The target is a DUF2357 domain-containing protein from Clostridium, possibly a single domain of it.

Target sequence: MEIRTKKVTLDTKENRFLKFMLITIIHKIDSFIRTYTSTPWKKNEDIINKLNTMKKVINNKLKTSFLKYVVSDYRNICYL

Starting nanobody, numbered sequentially along the chain: EVQLVESGGGLVQAGGSLRLSCVASGITIDEYVMAWYRQPPGNERDWVATIFDDFTEYADSVKGRFTVSRDNAKNTLYLQMNSLEPEDTATYYCWDMVDSIWGQGTLVTVSS

Co-folded model of the target and the binder:
């Protein structure tokens, strides 16, 4: 019979890194869209719409999933 | 209707400080990845800082001098700018990174 932990903290190093990665992905998608739309060439609106949808889906995960219990920036973790 | 309104710009001497504000309506500012950008005269808009929750990130050129923060009760984003240099002269914009919404901008002029 395996020992089962009852500790339910969600603010772990792994979850902090995941939160950081998701925020960084939003930032990179946004930067790409802004660069793409600033060019003088004709834009593919389907690509822009899909990328905007990805930002919204990721942002929704940040605020409504288990990540809502993760509030610390992983880069600010004190090392022991 | 989503609106972002920047304020607090002005003329300041090199080495000085300014605090910019961005008041949001139509969104709850703490639910979205928010940013500050700036557009120097005759140049493109450059990224300055990003904030979400307790996550912050800064462009290398402003790191250690600028601090982004928010007041959720006032639905307001702030940019504290210290040790200002003439190169910081630009129109500063608030940006909702998720909804792709710009504010109107506030001009900061740093004189030498």
């Amino acid at each position: 019979m395996e020992i089962r932990t009852k500790k339910v903290t969600l603010d772990t190093k792994e979850n902090r890194f995941l939160k950081f990665m998701l925020i960084t992905i939003i930032h990179k998608i946004d930067s790409f869209i802004r660069t793409y739309t600033s060019t003088p060439w004709k834009k593919n609106e389907d690509i822009i719409n899909k990328l905007n949808t990805m930002k919204k889906v990721i942002n929704n995960k940040l605020k409504t999933s288990f990540l809502k219990y993760v509030v610390s920036d992983y880069r600010n973790i004190c090392y022991l | 209707e989503v609106q972002l309104v920047e304020s607090g710009g002005g003329l300041v001497q090199a080495g000085g400080s300014l605090r910019l504000s961005c008041v949001a309506s139509g969104i709850t500012i703490d639910e979205y990845v928010m940013a500050w950008y700036r557009q120097p005269p005759g140049n493109e808009r450059d990224w300055v800082a990003t904030i979400f929750d307790d996550f912050t990130e800064y462009a290398d050129s402003v790191k250690g001098r600028f601090t982004v923060s928010r007041d959720n009760a006032k639905n307001t984003l702030y940019l504290q700018m210290n040790s200002l240099e003439p190169e910081d002269t630009a129109t500063y914009y608030c940006w909702d990174m998720v909804d792709s919404i710009w504010g109107q901008g506030t001009l900061v002029t740093v004189s030498s």

All structures and changes in binding described here come from computation, and none has been checked by measurement.

## Round 1: CDR1 and CDR2

The binder's Glu31 goes to Arg and Asp53 to Ser. The old residues form salt bridges with target Lys63 and Lys19, respectively. The predicted outcome is a large loss of binding, with no reliable pose. Removing both acids while pointing an arginine toward a lysine probably spoils the charge match, so the starting design remains the template.

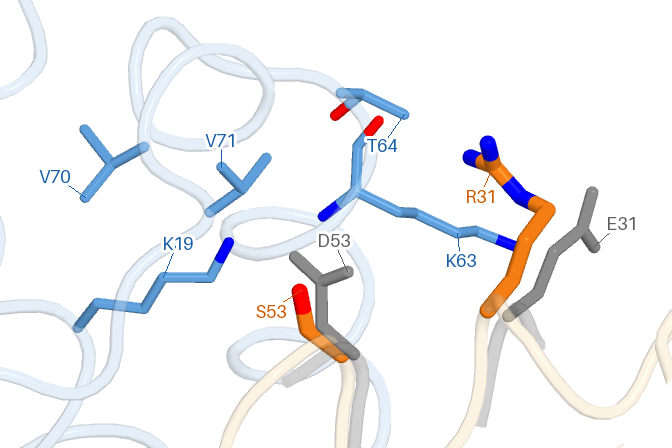
Glu31 to Arg and Asp53 to Ser overlaid on the earlier pose near target Lys63 and Lys19, with old side chains gray, new ones orange and target residues blue. Each close-up shows one of several predicted models, with close polar atoms joined by dashes; some don't hold up in repeat predictions, and the text doesn't count them.

## Round 2: CDR2 and CDR3

The edits are Thr56 to Val and Val98 to Ile. Thr56 makes a backbone hydrogen bond to target Arg75, and Val98 rests against target Lys56 and Asn59. The pair seems to enhance predicted affinity and enters the template. Ile98 now also reaches target Ile26 and Lys55. That added packing may outweigh the loss of Glu31's salt bridge and of steady contact at position 56.

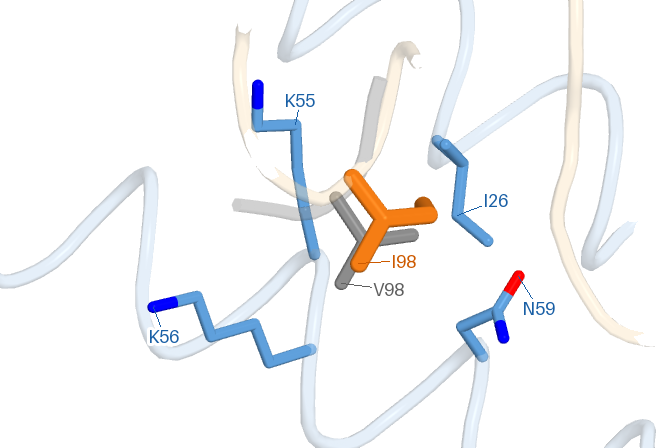
Val98 to Ile with target Ile26, Lys55, Lys56 and Asn59.

## Round 3: CDR2 and CDR3

Thr50, which grazes target His27, becomes Leu, and Ile98, lodged among target Ile26, Lys55, Lys56 and Asn59, becomes Trp. With these edits, the binder's hold is expected to loosen sharply, and both are dropped. No dependable pose emerges. An indole may be too bulky for the isoleucine's site, though Leu50 could contribute.

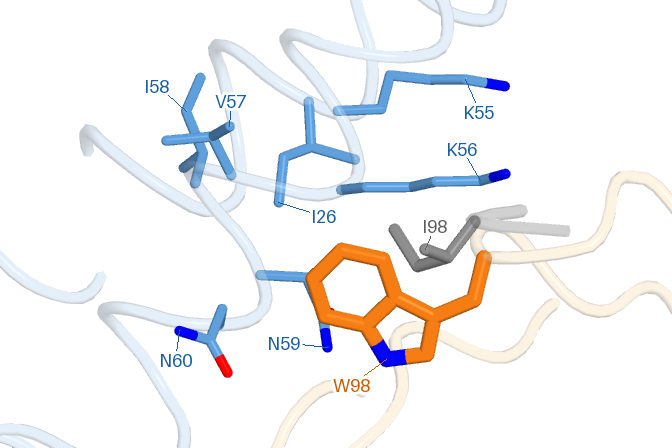
Ile98 to Trp overlaid on the earlier pose, near target Ile26, Lys55 and Asn59.

## Round 4: CDR2 and CDR3

This round combines Phe52 to Tyr, Ile98 to Leu, Asp99 to Ser and Ser100 to Tyr. On the target, Phe52 lies against Lys19, Ile23 and Leu62, Ile98 fills the site beside Asn59, Asp99 brushes Lys56, and Ser100 hydrogen-bonds to Lys55. Modelled binding trails far behind the template, which stays. The pose is uncertain, but changing three consecutive residues may well disturb CDR3.

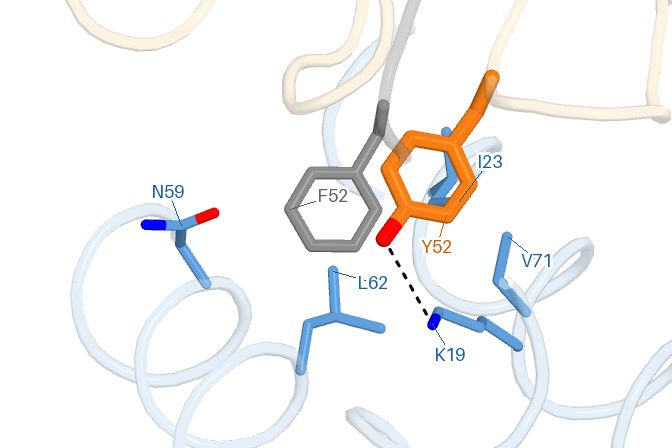
Phe52 to Tyr with target Lys19, Ile23 and Leu62.

## Round 5: CDR1 and CDR2

Here we have Glu31 to Leu, Thr50 to Ala, Phe52 to Tyr and Phe55 to Leu. Glu31 touches target Asn59 and Lys63, Thr50 skims His27, and the phenylalanines together cover target Lys19, Phe20, Ile23 and Leu62. The computed outcome is a heavy loss of binding, and none is kept.

The binder shifts. Leu55 leaves the hydrophobic patch for target Ser72, Trp47 loses target His27, and the Asp53 salt bridge and backbone bonds to target Asn59 break. New polar contacts from the binder's Tyr37, Asp99 and Ser100 apparently cannot compensate.

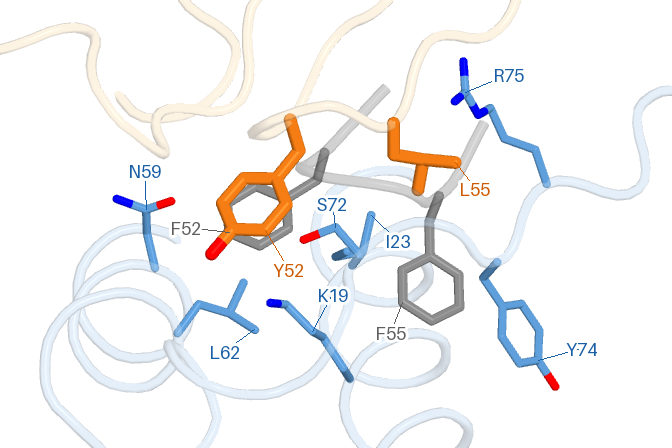
Phe52 to Tyr and Phe55 to Leu with target Lys19, Ile23, Leu62 and Ser72.

## Round 6: CDR2

Asp53, paired with target Lys19, becomes Asn, and Asp54, at the fringe of target Lys19, Val71 and Ser72, becomes Trp. These seem to leave predicted affinity intact, and the template is unchanged. Asn53 still hydrogen-bonds to the lysine, while Trp54 spreads over target Lys19, Phe20 and Val71 through Asp73, adding hydrogen bonds to the target backbone. The extra surface may only offset the lost charge pair.

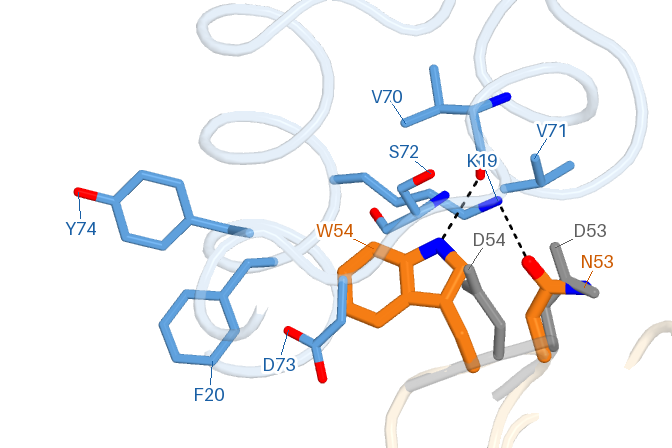
Asp53 to Asn and Asp54 to Trp with target Lys19, Phe20, Val71 and Ser72.

## Round 7: CDR2

The edits are Thr50 to His, at the edge of target His27, and Phe55 to Trp, against target Lys19, Phe20 and Ile23. The binder's grip is expected to hold about steady, so neither is adopted. His50 hydrogen-bonds to target His27, and Trp55 extends to target Arg16, Val71 and Tyr74. There appears to be room for larger rings, but the contacts do not explain the lack of gain.

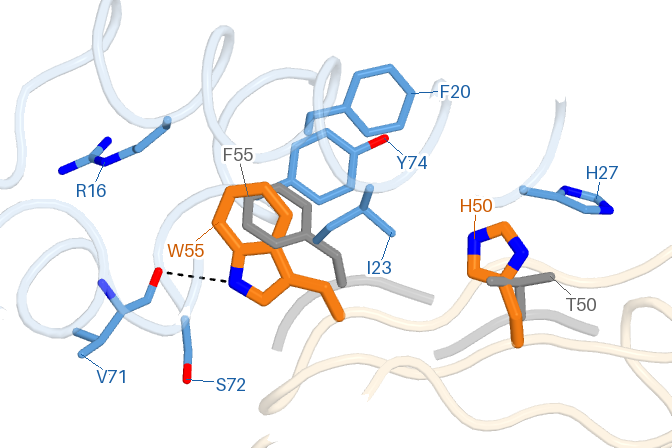
Thr50 to His and Phe55 to Trp with target Arg16, Phe20, Ile23 and His27.

## Round 8: CDR2

Phe52, on target Lys19, Ile23 and Leu62, goes to Tyr, and Asp54, only loosely near target Val71, goes to Thr. Predicted binding surpasses that of the template, and both edits are carried forward. Tyr52 keeps the same partners, while Thr54 contacts target Val71 and hydrogen-bonds to its backbone. Glu31 regains its salt bridge, and Phe55 touches target Asp73 again, suggesting better seating overall. Tyr52 by itself is thus unlikely to explain rounds 4 and 5.

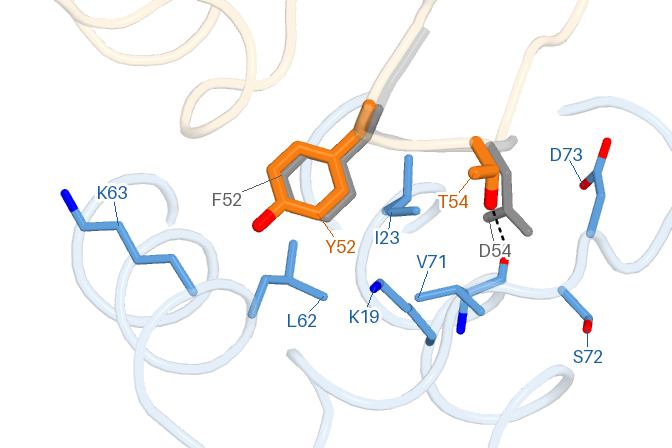
Phe52 to Tyr and Asp54 to Thr with target Lys19, Ile23, Leu62 and Val71.

## Round 9: CDR1 and CDR2

Glu31 to Asp shortens the partner of target Lys63, and Thr54 to Asn replaces the residue on target Val71. The modelled outcome is no real change in binding, and the template stands. The hydrogen bonds to target Asn59 and Val71 survive, while the salt bridge and the packing on Val71 go. Neither lost contact looks essential.

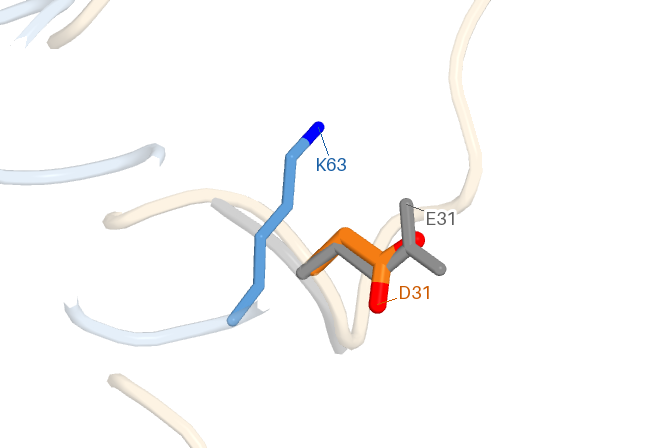
Glu31 to Asp beside target Lys63.

## Round 10: CDR1, CDR2 and CDR3

The edits are Tyr32 to Asn, Thr54 to Ala, Val56 to Thr and Ser100 to Leu. Tyr32 hardly reaches target Asn59 and Lys63, while the others hydrogen-bond to target Val71, Arg75 and Lys55, respectively, Val56 now doing so through its backbone. The set seems to raise predicted affinity and becomes the template.

Asn32 hydrogen-bonds to target Asn59, Leu100 lies against target Asn52, and Thr56 keeps the backbone bond. Ala54 makes little contact, and Phe55 loses some neighbors. The new CDR1 and CDR3 contacts plausibly drive the gain, though no edit is isolated.

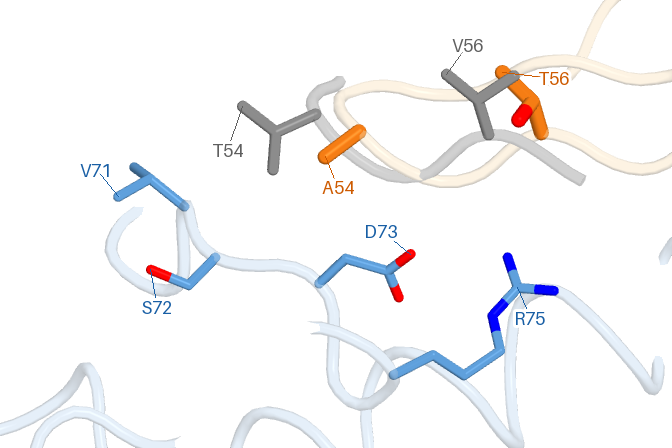
Thr54 to Ala and Val56 to Thr with target Val71, Asp73 and Arg75.

## Round 11: CDR2 and CDR3

Next come Ala54 to Asp, Phe55 to Asp, Met97 to Leu and Ile98 to Trp. On the target, Ala54 skirts Val71, Phe55 covers Phe20, Ile23 and Arg75, Met97 meets Ile26, Asp30 and Lys55, and Ile98 touches Lys55, Lys56 and Asn59. The hold is expected to weaken greatly, and all are discarded. No credible pose is found. Asp55 would put a charge on a hydrophobic patch, and Trp98 is again suspect.

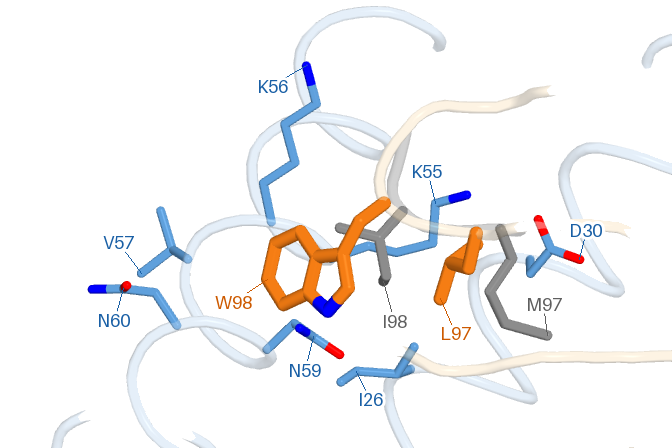
Met97 to Leu and Ile98 to Trp overlaid on the earlier pose, near target Ile26, Asp30 and Lys55.

## Round 12: CDR2 and CDR3

Phe55, on target Phe20 and Ile23, becomes His, and Ile98, against target Lys55 and Lys56, becomes Arg. Computed binding falls far below the template's, and neither is kept. The placement is unreliable, but histidine is probably too polar for that patch, and arginine would face like charges.

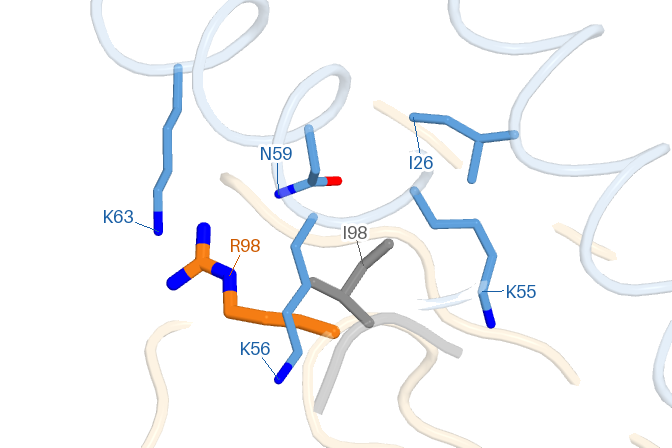
Ile98 to Arg overlaid on the earlier pose, near target Lys55, Lys56 and Asn59.

## Round 13: CDR2 and CDR3

Glu57 to His replaces the salt-bridge partner of target Arg75, and Leu100 to Thr replaces the side chain on target Asn52. The predicted result is a large loss of binding, so the template stays. The binder moves, neither new residue finds a lasting contact, and Trp95 comes off target Arg34. The old pair may help fix the orientation.

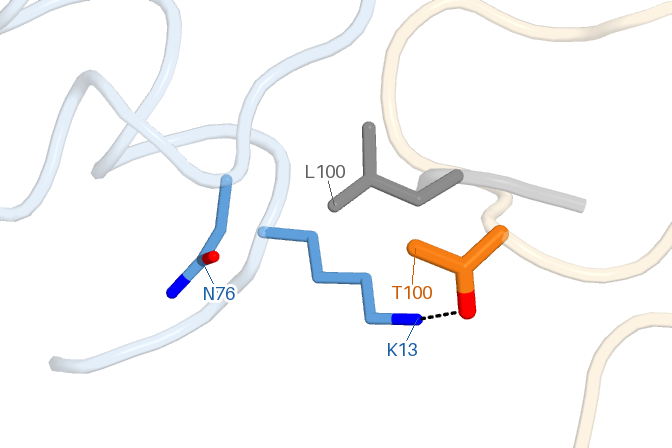
Leu100 to Thr, with the old binder overlaid on the new pose and target Lys13 and Asn76 drawn.

## Round 14: CDR2 and CDR3

Tyr52, against target Lys19, Ile23 and Leu62, goes to His, and Leu100, on target Asn52, goes to Phe. These seem to diminish modelled affinity severely and are set aside. No convincing pose results. A smaller, more polar ring may cover the target's isoleucine and leucine poorly, though Phe100 could share the blame.

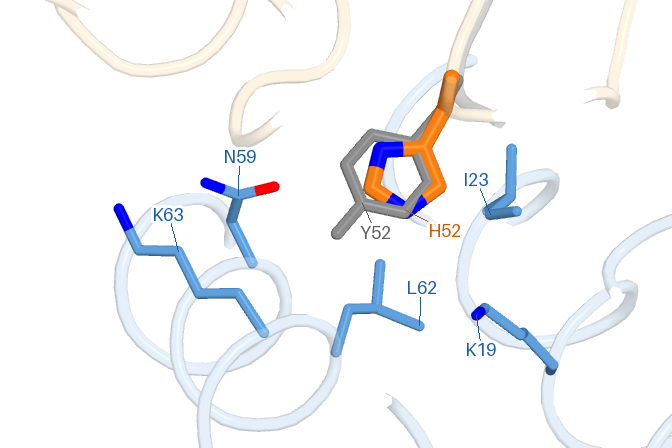
Tyr52 to His with target Lys19, Ile23 and Leu62.

## Round 15: CDR2 and CDR3

The edits are Thr50 to Pro and Met97 to Ile. Thr50 now hydrogen-bonds to target His27, while Met97 lies on target Ile26 and Asp30, its backbone bonded to target Lys55. The grip is expected to slacken greatly, and both are rejected. The pose is unresolved. Proline could distort the strand, and isoleucine lacks methionine's flexible reach.

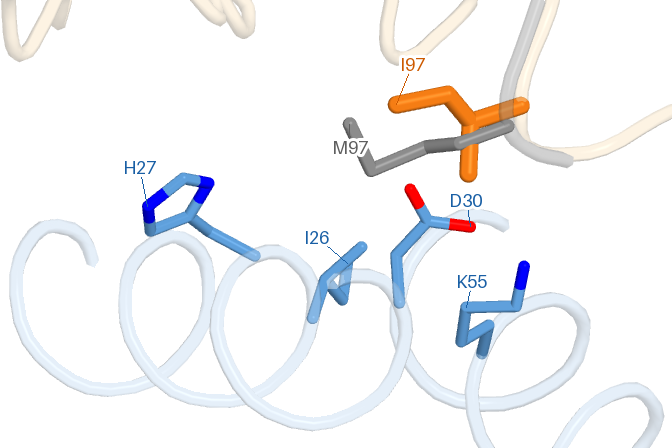
Met97 to Ile overlaid on the earlier pose, near target Ile26, Asp30 and Lys55.

## Round 16: CDR2 and CDR3

Glu57, paired with target Arg75, becomes Leu, and Met97, on target Ile26 and Asp30, becomes Phe. Predicted binding lags far behind the template, which is retained. The binder cannot be placed with confidence. Leucine cannot form the salt bridge, and a rigid ring may not fit the methionine's space.

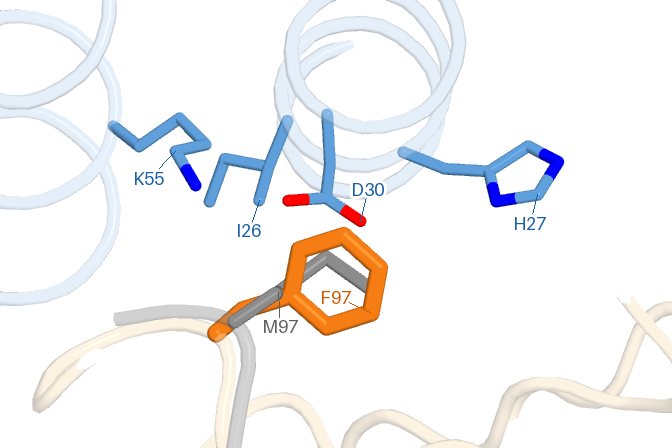
Met97 to Phe overlaid on the earlier pose, near target Ile26, His27 and Asp30.

## Round 17: CDR1 and CDR2

This round makes Asn32 to Gly, Thr50 to Ala, Tyr52 to Arg and Glu57 to Gln. The old residues engage target Asn59, His27, the Lys19/Ile23/Leu62 patch and Arg75, respectively. The computed outcome is a steep loss of binding, and none is adopted. No trustworthy pose appears, probably because several polar contacts go just as a positive charge arrives beside target Lys19.

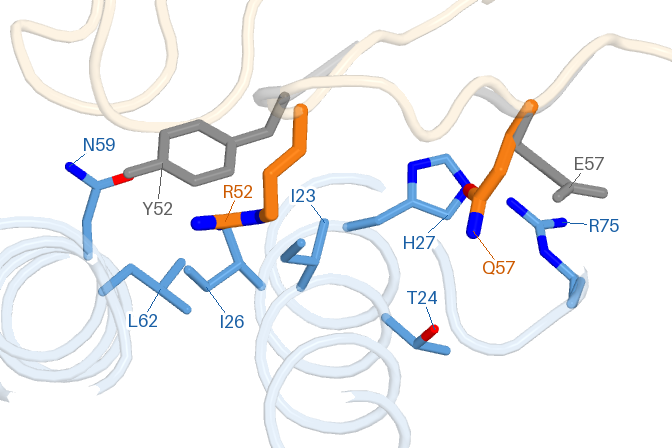
Tyr52 to Arg and Glu57 to Gln overlaid on the earlier pose, near target Ile23, Leu62 and Arg75.

## What the target wants

The best design comes from round 10, with a confidently modelled interface and predicted binding far above the start. It carries Tyr32 to Asn, Phe52 to Tyr, Asp54 to Ala, Val98 to Ile and Ser100 to Leu, with Thr56 restored.

Final sequence: EVQLVESGGGLVQAGGSLRLSCVASGITIDENVMAWYRQPPGNERDWVATIYDAFTEYADSVKGRFTVSRDNAKNTLYLQMNSLEPEDTATYYCWDMIDLIWGQGTLVTVSS

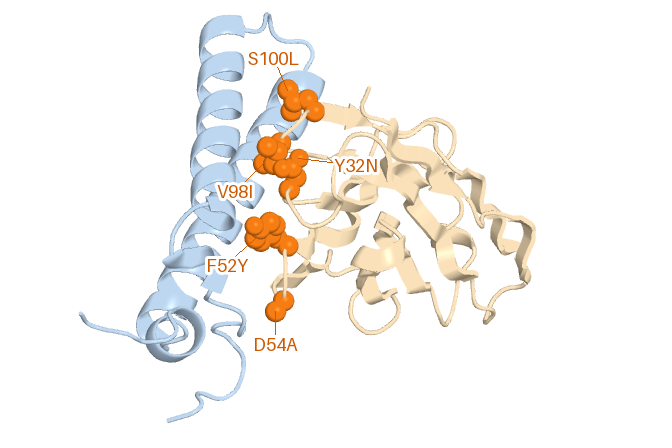
The final complex, target pale blue and binder pale orange, with side chains that differ from the start as orange spheres.

The predictions favor large aromatics at binder positions 52 and 55, covering target Phe20, Ile23 and Leu62. In CDR3 they favor flexible Met97 on target Ile26, compact, branched Ile98 against target Lys55, Lys56 and Asn59, and Leu100 on target Asn52. The binder's Val33, Tyr37, Trp47 and Trp95, never edited, complete the contact along the target helix from Ile26 to Arg34.

Around this core, the favored design sets acids at binder positions 31, 53 and 57 against target Lys63, Lys19 and Arg75, although the first two salt bridges can each be spared. Hydrogen-bonding side chains suit binder positions 32 and 50, facing target Asn59 and His27. Position 54 accepts many sizes.

Since edits always came in groups, the warnings are inferences. The predictions disfavor positive charge facing the target's lysines, smaller or charged replacements for the two aromatics, tryptophan at 98, and giving up Glu57 or Met97.